# Substitutions in a minibinder against an archaeal leucine-rich repeat protein

The starting design, a 64-residue minibinder, lay with its fourth strand paired to a strand of the target, an archaeal leucine-rich repeat domain-containing protein. All structures and binding outcomes here were computed, and none were measured.

Target: MEYQGEEIVDEEVVVLKKIEEQIGKPPQVTVEENHVVRLNLYNTNFTDLTLLKPLRSLEAVNLDRTHLSSIKPLTSLPSLQELSISDTDLEDPSVLSNFTNLRILELSVNHIRSVAPLENLTSLEKLNLRATDVLDISPLKNMLNFAGLVLNKRG

Starting binder: QGFGPDTLFSAKMPDGTYKELTLDELLDLASKEEDATEFDTLVEVIDPNGKPILAPIKITFEPN

Structure prediction before any mutation:
């Protein structure tokens, strides 16, 4: 089935149409082999993350500047490697411990104070903590693939 | 152990030399600049076999 000029499997087009109904515009996507692999919901009113469950090939999602009730539904996405949840009112990062396959995590502009939940995310390559309250990055000591860390200057 | 307050990052300076700095010392250097400041560093980590290795890490400090 075609959606926004892309050939996409029918089940995933149904999901994209439901997202479009919620946010009032077509979501920006990247498609590989007829599957949605990247989804950009930046600065939308999107809230129902359970809608994303059928997107089994989804590798990256941008939820920056959305008002989220919980990110727990994202734990069911088997291919997820990149998560952007900057400026989202995220207060409890404990559920992040479940995303053991993440390579890229954007957490900037959030009121988080601890990265202890990230301790076992040993696949992380990039982490953005700009404009957070995090002072102690010792939980990141086991990050063998870690290539980039973004922090804020003194404020 | 890596990434503690006493962990030394071997940071490449603008003159091409390397200086052993803690994260707080890197932050202090970055805070003297108005724009984003980036350091190419090497830090010792322990691989799964217990062997110390030098891991490259790029550390970026951005303004708020």
């Amino acid at each position: 089935m075609e959606y926004q000029g892309e050939e996409i499997v029918d089940e995933e087009v149904v999901v994209l149409k439901k997202i479009e109904e919620q946010i009032g515009k077509p979501p920006q996507v990247t498609v590989e082999e007829n599957h949605v692999v990247r989804l950009n919901l930046y600065n939308t009113n999107f809230t129902d993350l359970t809608l994303l469950k059928p997107l089994r090939s989804l590798e990256a999602v941008n939820l920056d500047r959305t008002h989220l009730s919980s990110i727990k539904p994202l734990t069911s996405l088997p291919s997820l490697q990149e998560l952007s949840i900057s400026d989202t009112d995220l207060e409890d990062p404990s559920v992040l411990s479940n995303f053991t396959n993440l390579r890229i995590l954007e957490l900037s502009v959030n009121h988080i104070r601890s990265v202890a939940p990230l301790e076992n995310l040993t696949s992380l390559e990039k982490l953005n903590l700009r404009a957070t309250d995090v002072l102690d990055i010792s939980p990141l000591k086991n990050m063998l693939n870690f290539a980039g860390l973004v922090l804020n200057k003194r404020g | 152990q890596g990434f503690g307050p006493d962990t030394l990052f071997s940071a490449k300076m603008p003159d091409g030399t390397y200086k052993e700095l803690t994260l707080d010392e890197l932050l202090d250097l970055a805070s003297k600049e108005e724009d984003a400041t980036e350091f190419d560093t090497l830090v010792e980590v322990i691989d799964p076999n217990g062997k110390p290795i030098l891991a490259p890490i790029k550390i970026t400090f951005e303004p708020n």

Binder K58, T60 and E62 made backbone hydrogen bonds along target A147 to K153. Binder F3, L23, I57 and F61 covered a hydrophobic patch including target I137, F146 and L151, while the first helix met target K153 and R154. Each trial altered the parent sequence, meaning the best design up to that point.

## Trial 1: I57L and P63N

With I57L and P63N, predicted affinity improved over the parent sequence, and both were kept. In the pairing strand, I57 had packed against target F146, and L57 also reached A147 and G148, perhaps because leucine branches farther from the backbone. Loop position 63 still only grazed the target, and binder T37 lost its hydrogen bond to target K153.

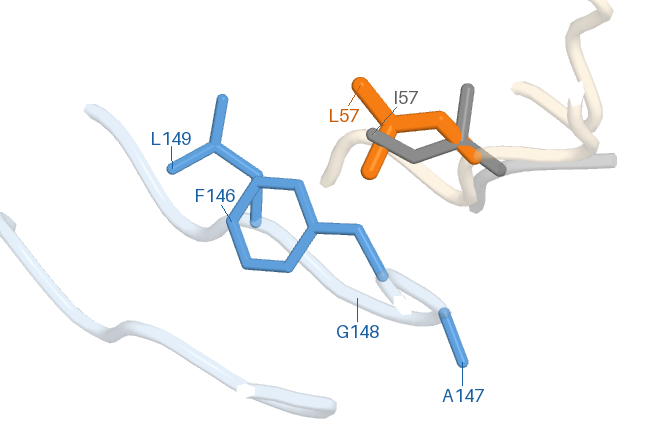
I57L beside target F146 to L149, with the old side chain gray, the new one orange and target residues blue. The close-ups each come from a single predicted structure, whose polar contacts are dashed; a bond that most other predictions lack is treated as absent in the text.

## Trial 2: S31D and A55K

Carrying S31D and A55K, the binder was predicted to bind better, and it became the parent sequence. Helix residue S31 had only brushed target R154, whereas D31 formed a salt bridge and hydrogen-bonded to its backbone. Binder D24 also bridged to this arginine, and K55 added a hydrogen bond to the target L144 backbone. Either substitution could have supplied the gain.

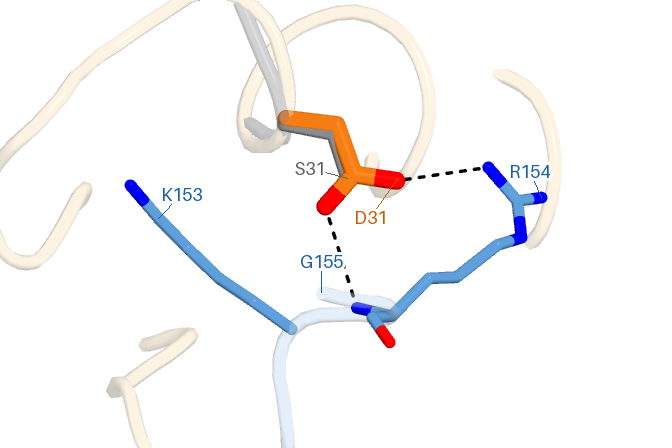
S31D near target K153, R154 and G155.

## Trial 3: E33Y and P48F

Against E33Y and P48F, the predicted advantage went to the parent sequence. Both loop positions kept their contacts, 33 with target K153 through the backbone and 48 with target L144, so the contacts did not explain the decline.

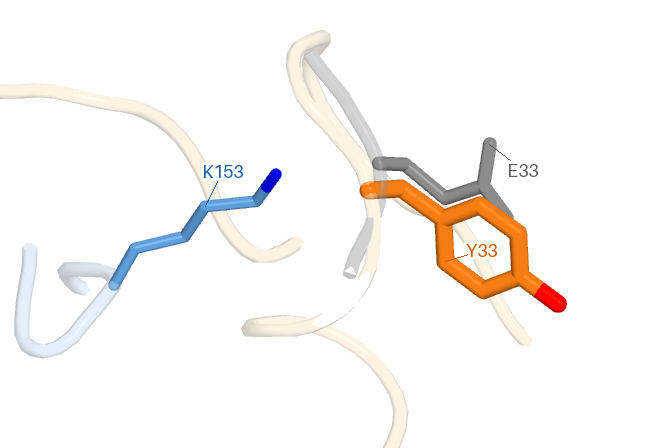
E33Y beside target K153.

## Trial 4: F3Y and G4S

After F3Y and G4S, computed affinity rose, and both were carried forward. F3 had rested on target I137, L140, K141 and F146, but Y3 lay on L135 and L151. S4, replacing a glycine without steady contact, paired its backbone with target L135 and packed on D136, possibly anchoring the loop. Binder K55 now packed on target L144 and moved its hydrogen bond to the F146 backbone.

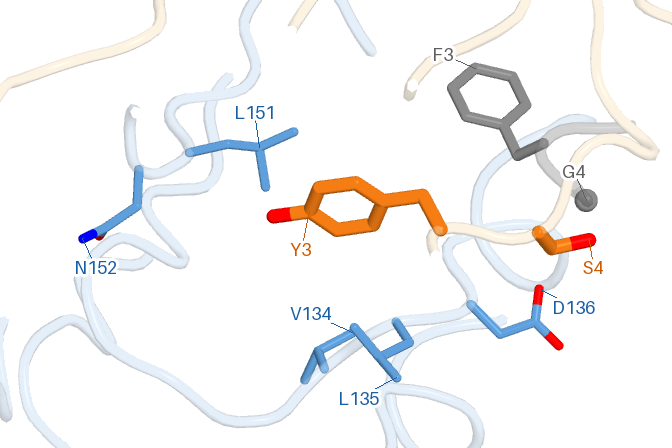
F3Y and G4S near target L135, D136 and L151, with the old binder laid onto the new pose.

## Trial 5: Q1Y and D28Y

Bearing Q1Y and D28Y, the binder was expected to bind less well than the parent sequence. Neither tyrosine held a steady contact. The salt bridge from helix residue D28 to target R154 vanished, as did that from binder D31, suggesting that the arginine was better served by a cluster of acids.

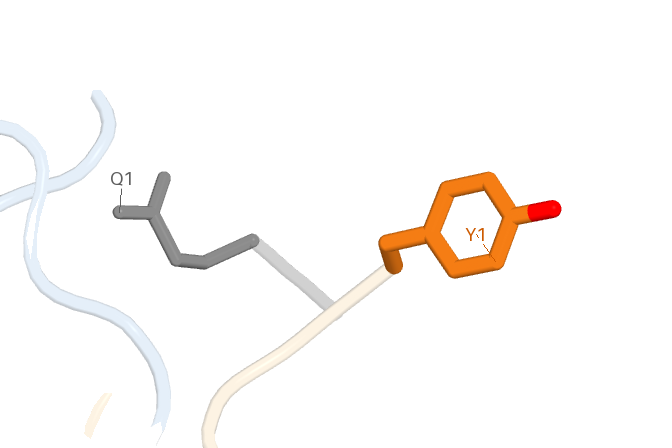
Q1Y, with the old binder laid onto the new pose and no target residue close enough to draw.

## Trial 6: Q1L and T37Y

Q1L and T37Y left the parent sequence with a large predicted advantage. The variant could not be placed confidently on the target. Terminal Q1 and strand residue T37 had made only marginal contacts, which offered no explanation.

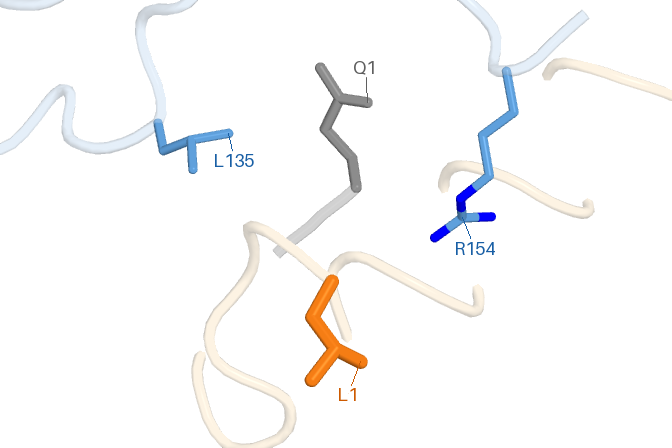
Q1L near target L135 and R154, with the variant laid onto the earlier design's pose.

## Trial 7: Y3F and D24S

With Y3F and D24S, modelled affinity diminished. F3 returned to the patch around target I137 and F146, and binder S4 lost its backbone bond to target L135. This suggested that tyrosine helped position the loop, although D24S also removed a negative charge near target R154.

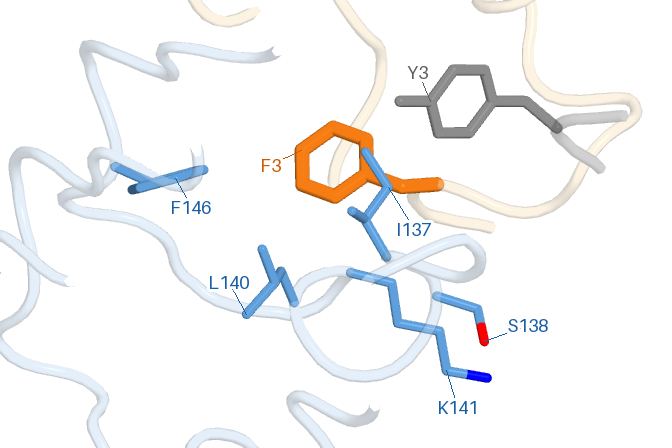
Y3F near target I137, L140, K141 and F146, with the old binder laid onto the new pose.

## Trial 8: S4Y and E62K

Carrying S4Y and E62K, the binder was impaired in predicted binding. K62 preserved the strand pairing but replaced a salt bridge to target R130 with a like charge. That plausibly outweighed the extra backbone bond from Y4 to target I137.

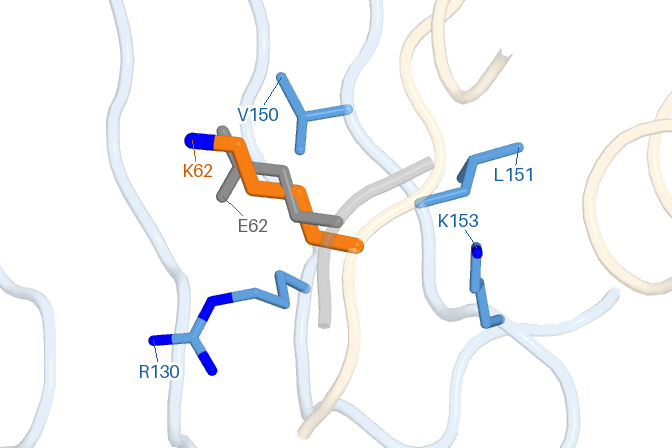
E62K beside target R130, V150, L151 and K153.

## Trial 9: E44D and L57F

Compared with E44D and L57F, the parent sequence held the computed advantage. F57 packed on target F146 and L149 but gave up A147 and G148, so a ring may have fitted less well than leucine. The shorter D44 lost a faint contact with target K141.

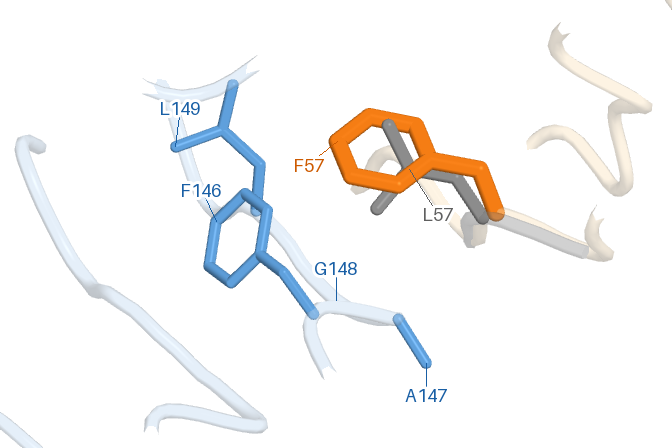
L57F beside target F146 to L149.

## Trial 10: D31E, E34I, L57F and E62F

After D31E, E34I, L57F and E62F, predicted affinity fell sharply. E31 still touched target R154 without a salt bridge, and F62 could not pair with the charge of target R130. F57 again left target A147 and G148, while I34 remained peripheral. Losing both bridges probably contributed, though no substitution was isolated.

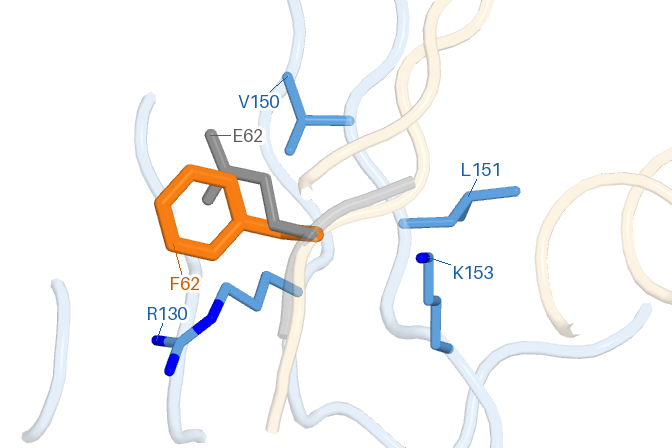
E62F beside target R130, V150, L151 and K153.

## Trial 11: L23F and F61Y

With L23F and F61Y, the binder was predicted to bind far less well. Helix residue 23 still packed on target I137 and L151, while strand residue 61 kept L151 but lost N152. So small a change in contacts hardly explained the drop, though added bulk and a hydroxyl may have crowded this hydrophobic region.

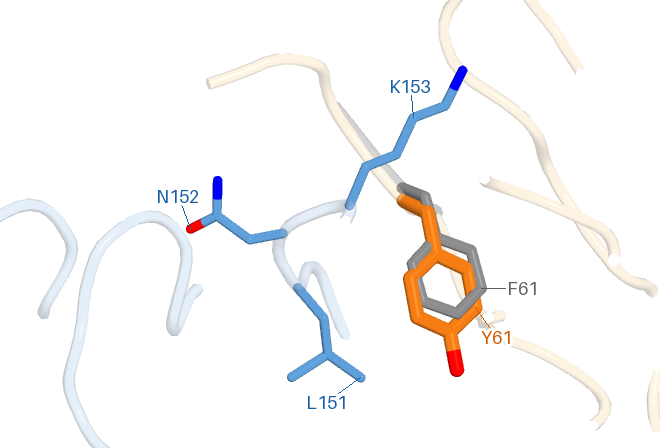
F61Y beside target L151, N152 and K153.

## Trial 12: K55A and L57I

Against K55A and L57I, the predictions strongly favored the parent sequence. These reversions yielded no reliable pose. K55 and L57 had together gripped target L144 and F146 to G148, and the design may have come to depend on that grip.

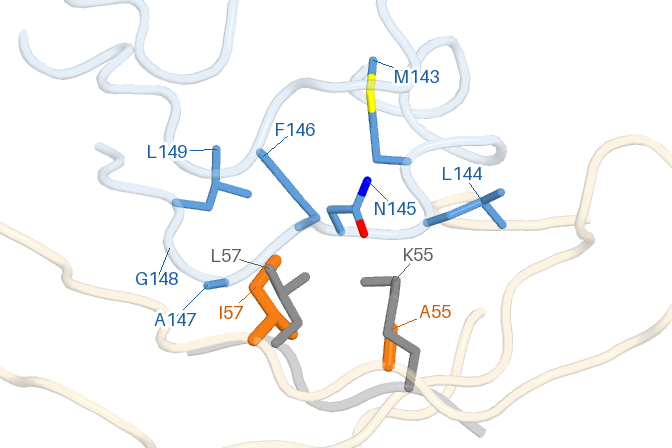
L57I and K55A along target M143 to L149.

## Trial 13: E34D, V45Y, P48L and N63E

With E34D, V45Y, P48L and N63E, expected affinity declined. Y45 spread over target K141 to L144, E63 formed a salt bridge with target K153, and D34 stayed marginal. However, L48 lost proline's packing on target L144, and binder K55 lost its bond to the target F146 backbone. The new contacts apparently did not compensate.

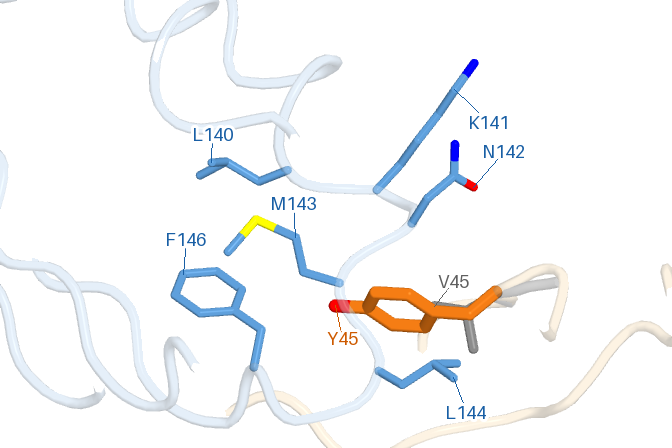
V45Y beside target K141 to L144 and F146.

## Trial 14: D47F and F61Q

Carrying D47F and F61Q, the binder was severely impaired in modelled binding, and its placement was uncertain. D47 had only skimmed target L144, whereas F61 had packed on target L151 and N152. Exchanging that ring for a polar amide was a plausible cause, though it was not tested alone.

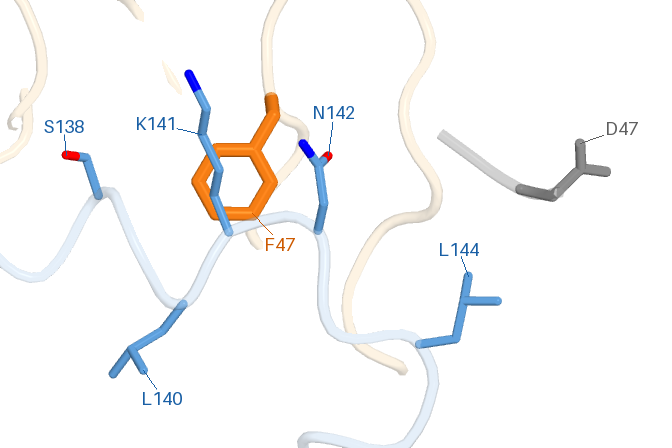
D47F near target K141, N142 and L144, with the variant laid onto the earlier design's pose.

## Trial 15: Q1F, G2K, T7E and E44P

Q1F, G2K, T7E and E44P gave the variant the predicted advantage, and all were kept. F1 packed on target L135, which glutamine had only brushed. K2 and E7 made slight contacts with target L135 and K141 respectively, and P44 made no steady one. The new hydrophobic packing was the most visible change, but the credit could not be divided.

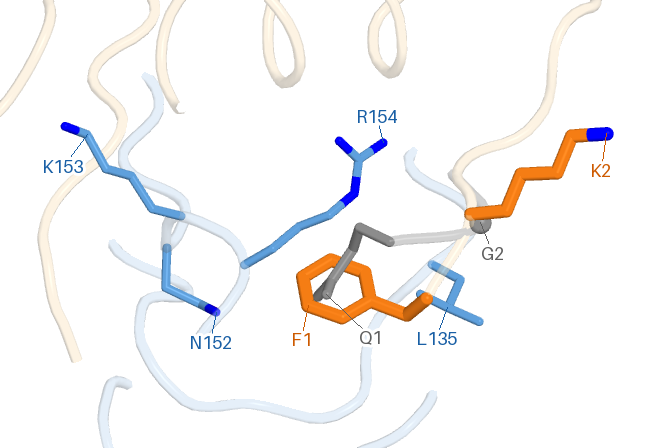
Q1F and G2K near target L135 and N152 to R154.

## Trial 16: F1D and A30E

With F1D and A30E, predicted affinity stayed about the same, so the parent sequence stood. D1 gave up the packing on target L135. Helix residue E30 gained a salt bridge to target K153, while binder D31 lost its contacts with target R154. Gains and losses may have cancelled, or F1 may have mattered little.

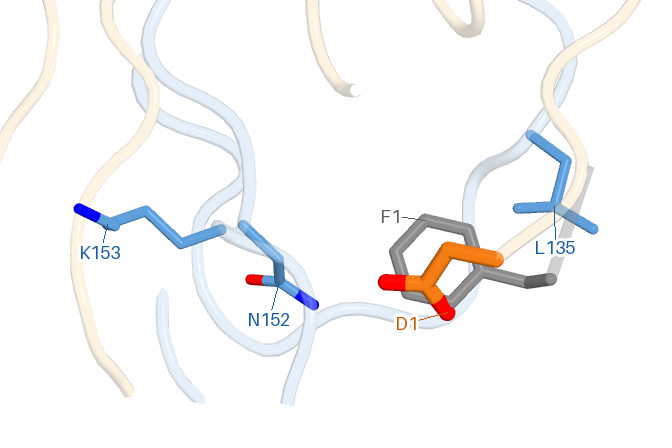
F1D near target L135, N152 and K153.

## The final design

The best design came from trial 15. It had a confidently modelled interface and was predicted to bind far better than the start.

Final binder: FKYSPDELFSAKMPDGTYKELTLDELLDLADKEEDATEFDTLVPVIDPNGKPILKPLKITFENN

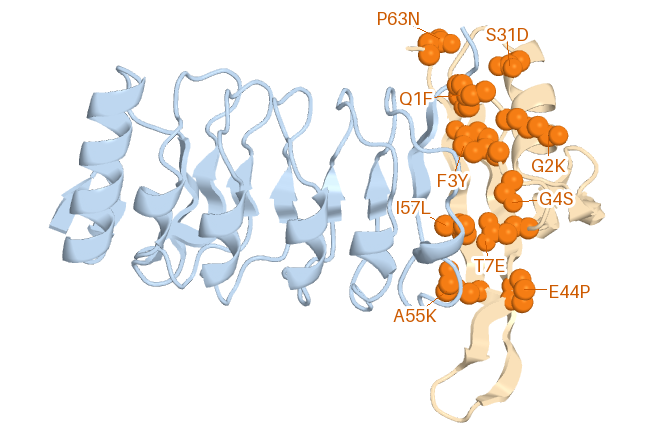
The final complex, with the target pale blue, the binder pale orange and side chains that differ from the start as orange spheres.

## What this target wants from a binder

The predictions favored a strand paired with target A147 to K153 through binder positions 58, 60 and 62, with hydrophobic side chains alongside: L57 against target F146 to G148, and L23 and F61 against target L151. They favored acids facing the target's arginines, E62 for R130 and D24, D28 and D31 for R154. At the edges, they favored Y3 and S4 along target L135, and P48 and K55 at target L144.

Changes to avoid, on these predictions, included removing those acids, placing a ring at binder position 57, enlarging L23, and making F61 more polar. Every trial combined substitutions, so each preference remained an inference.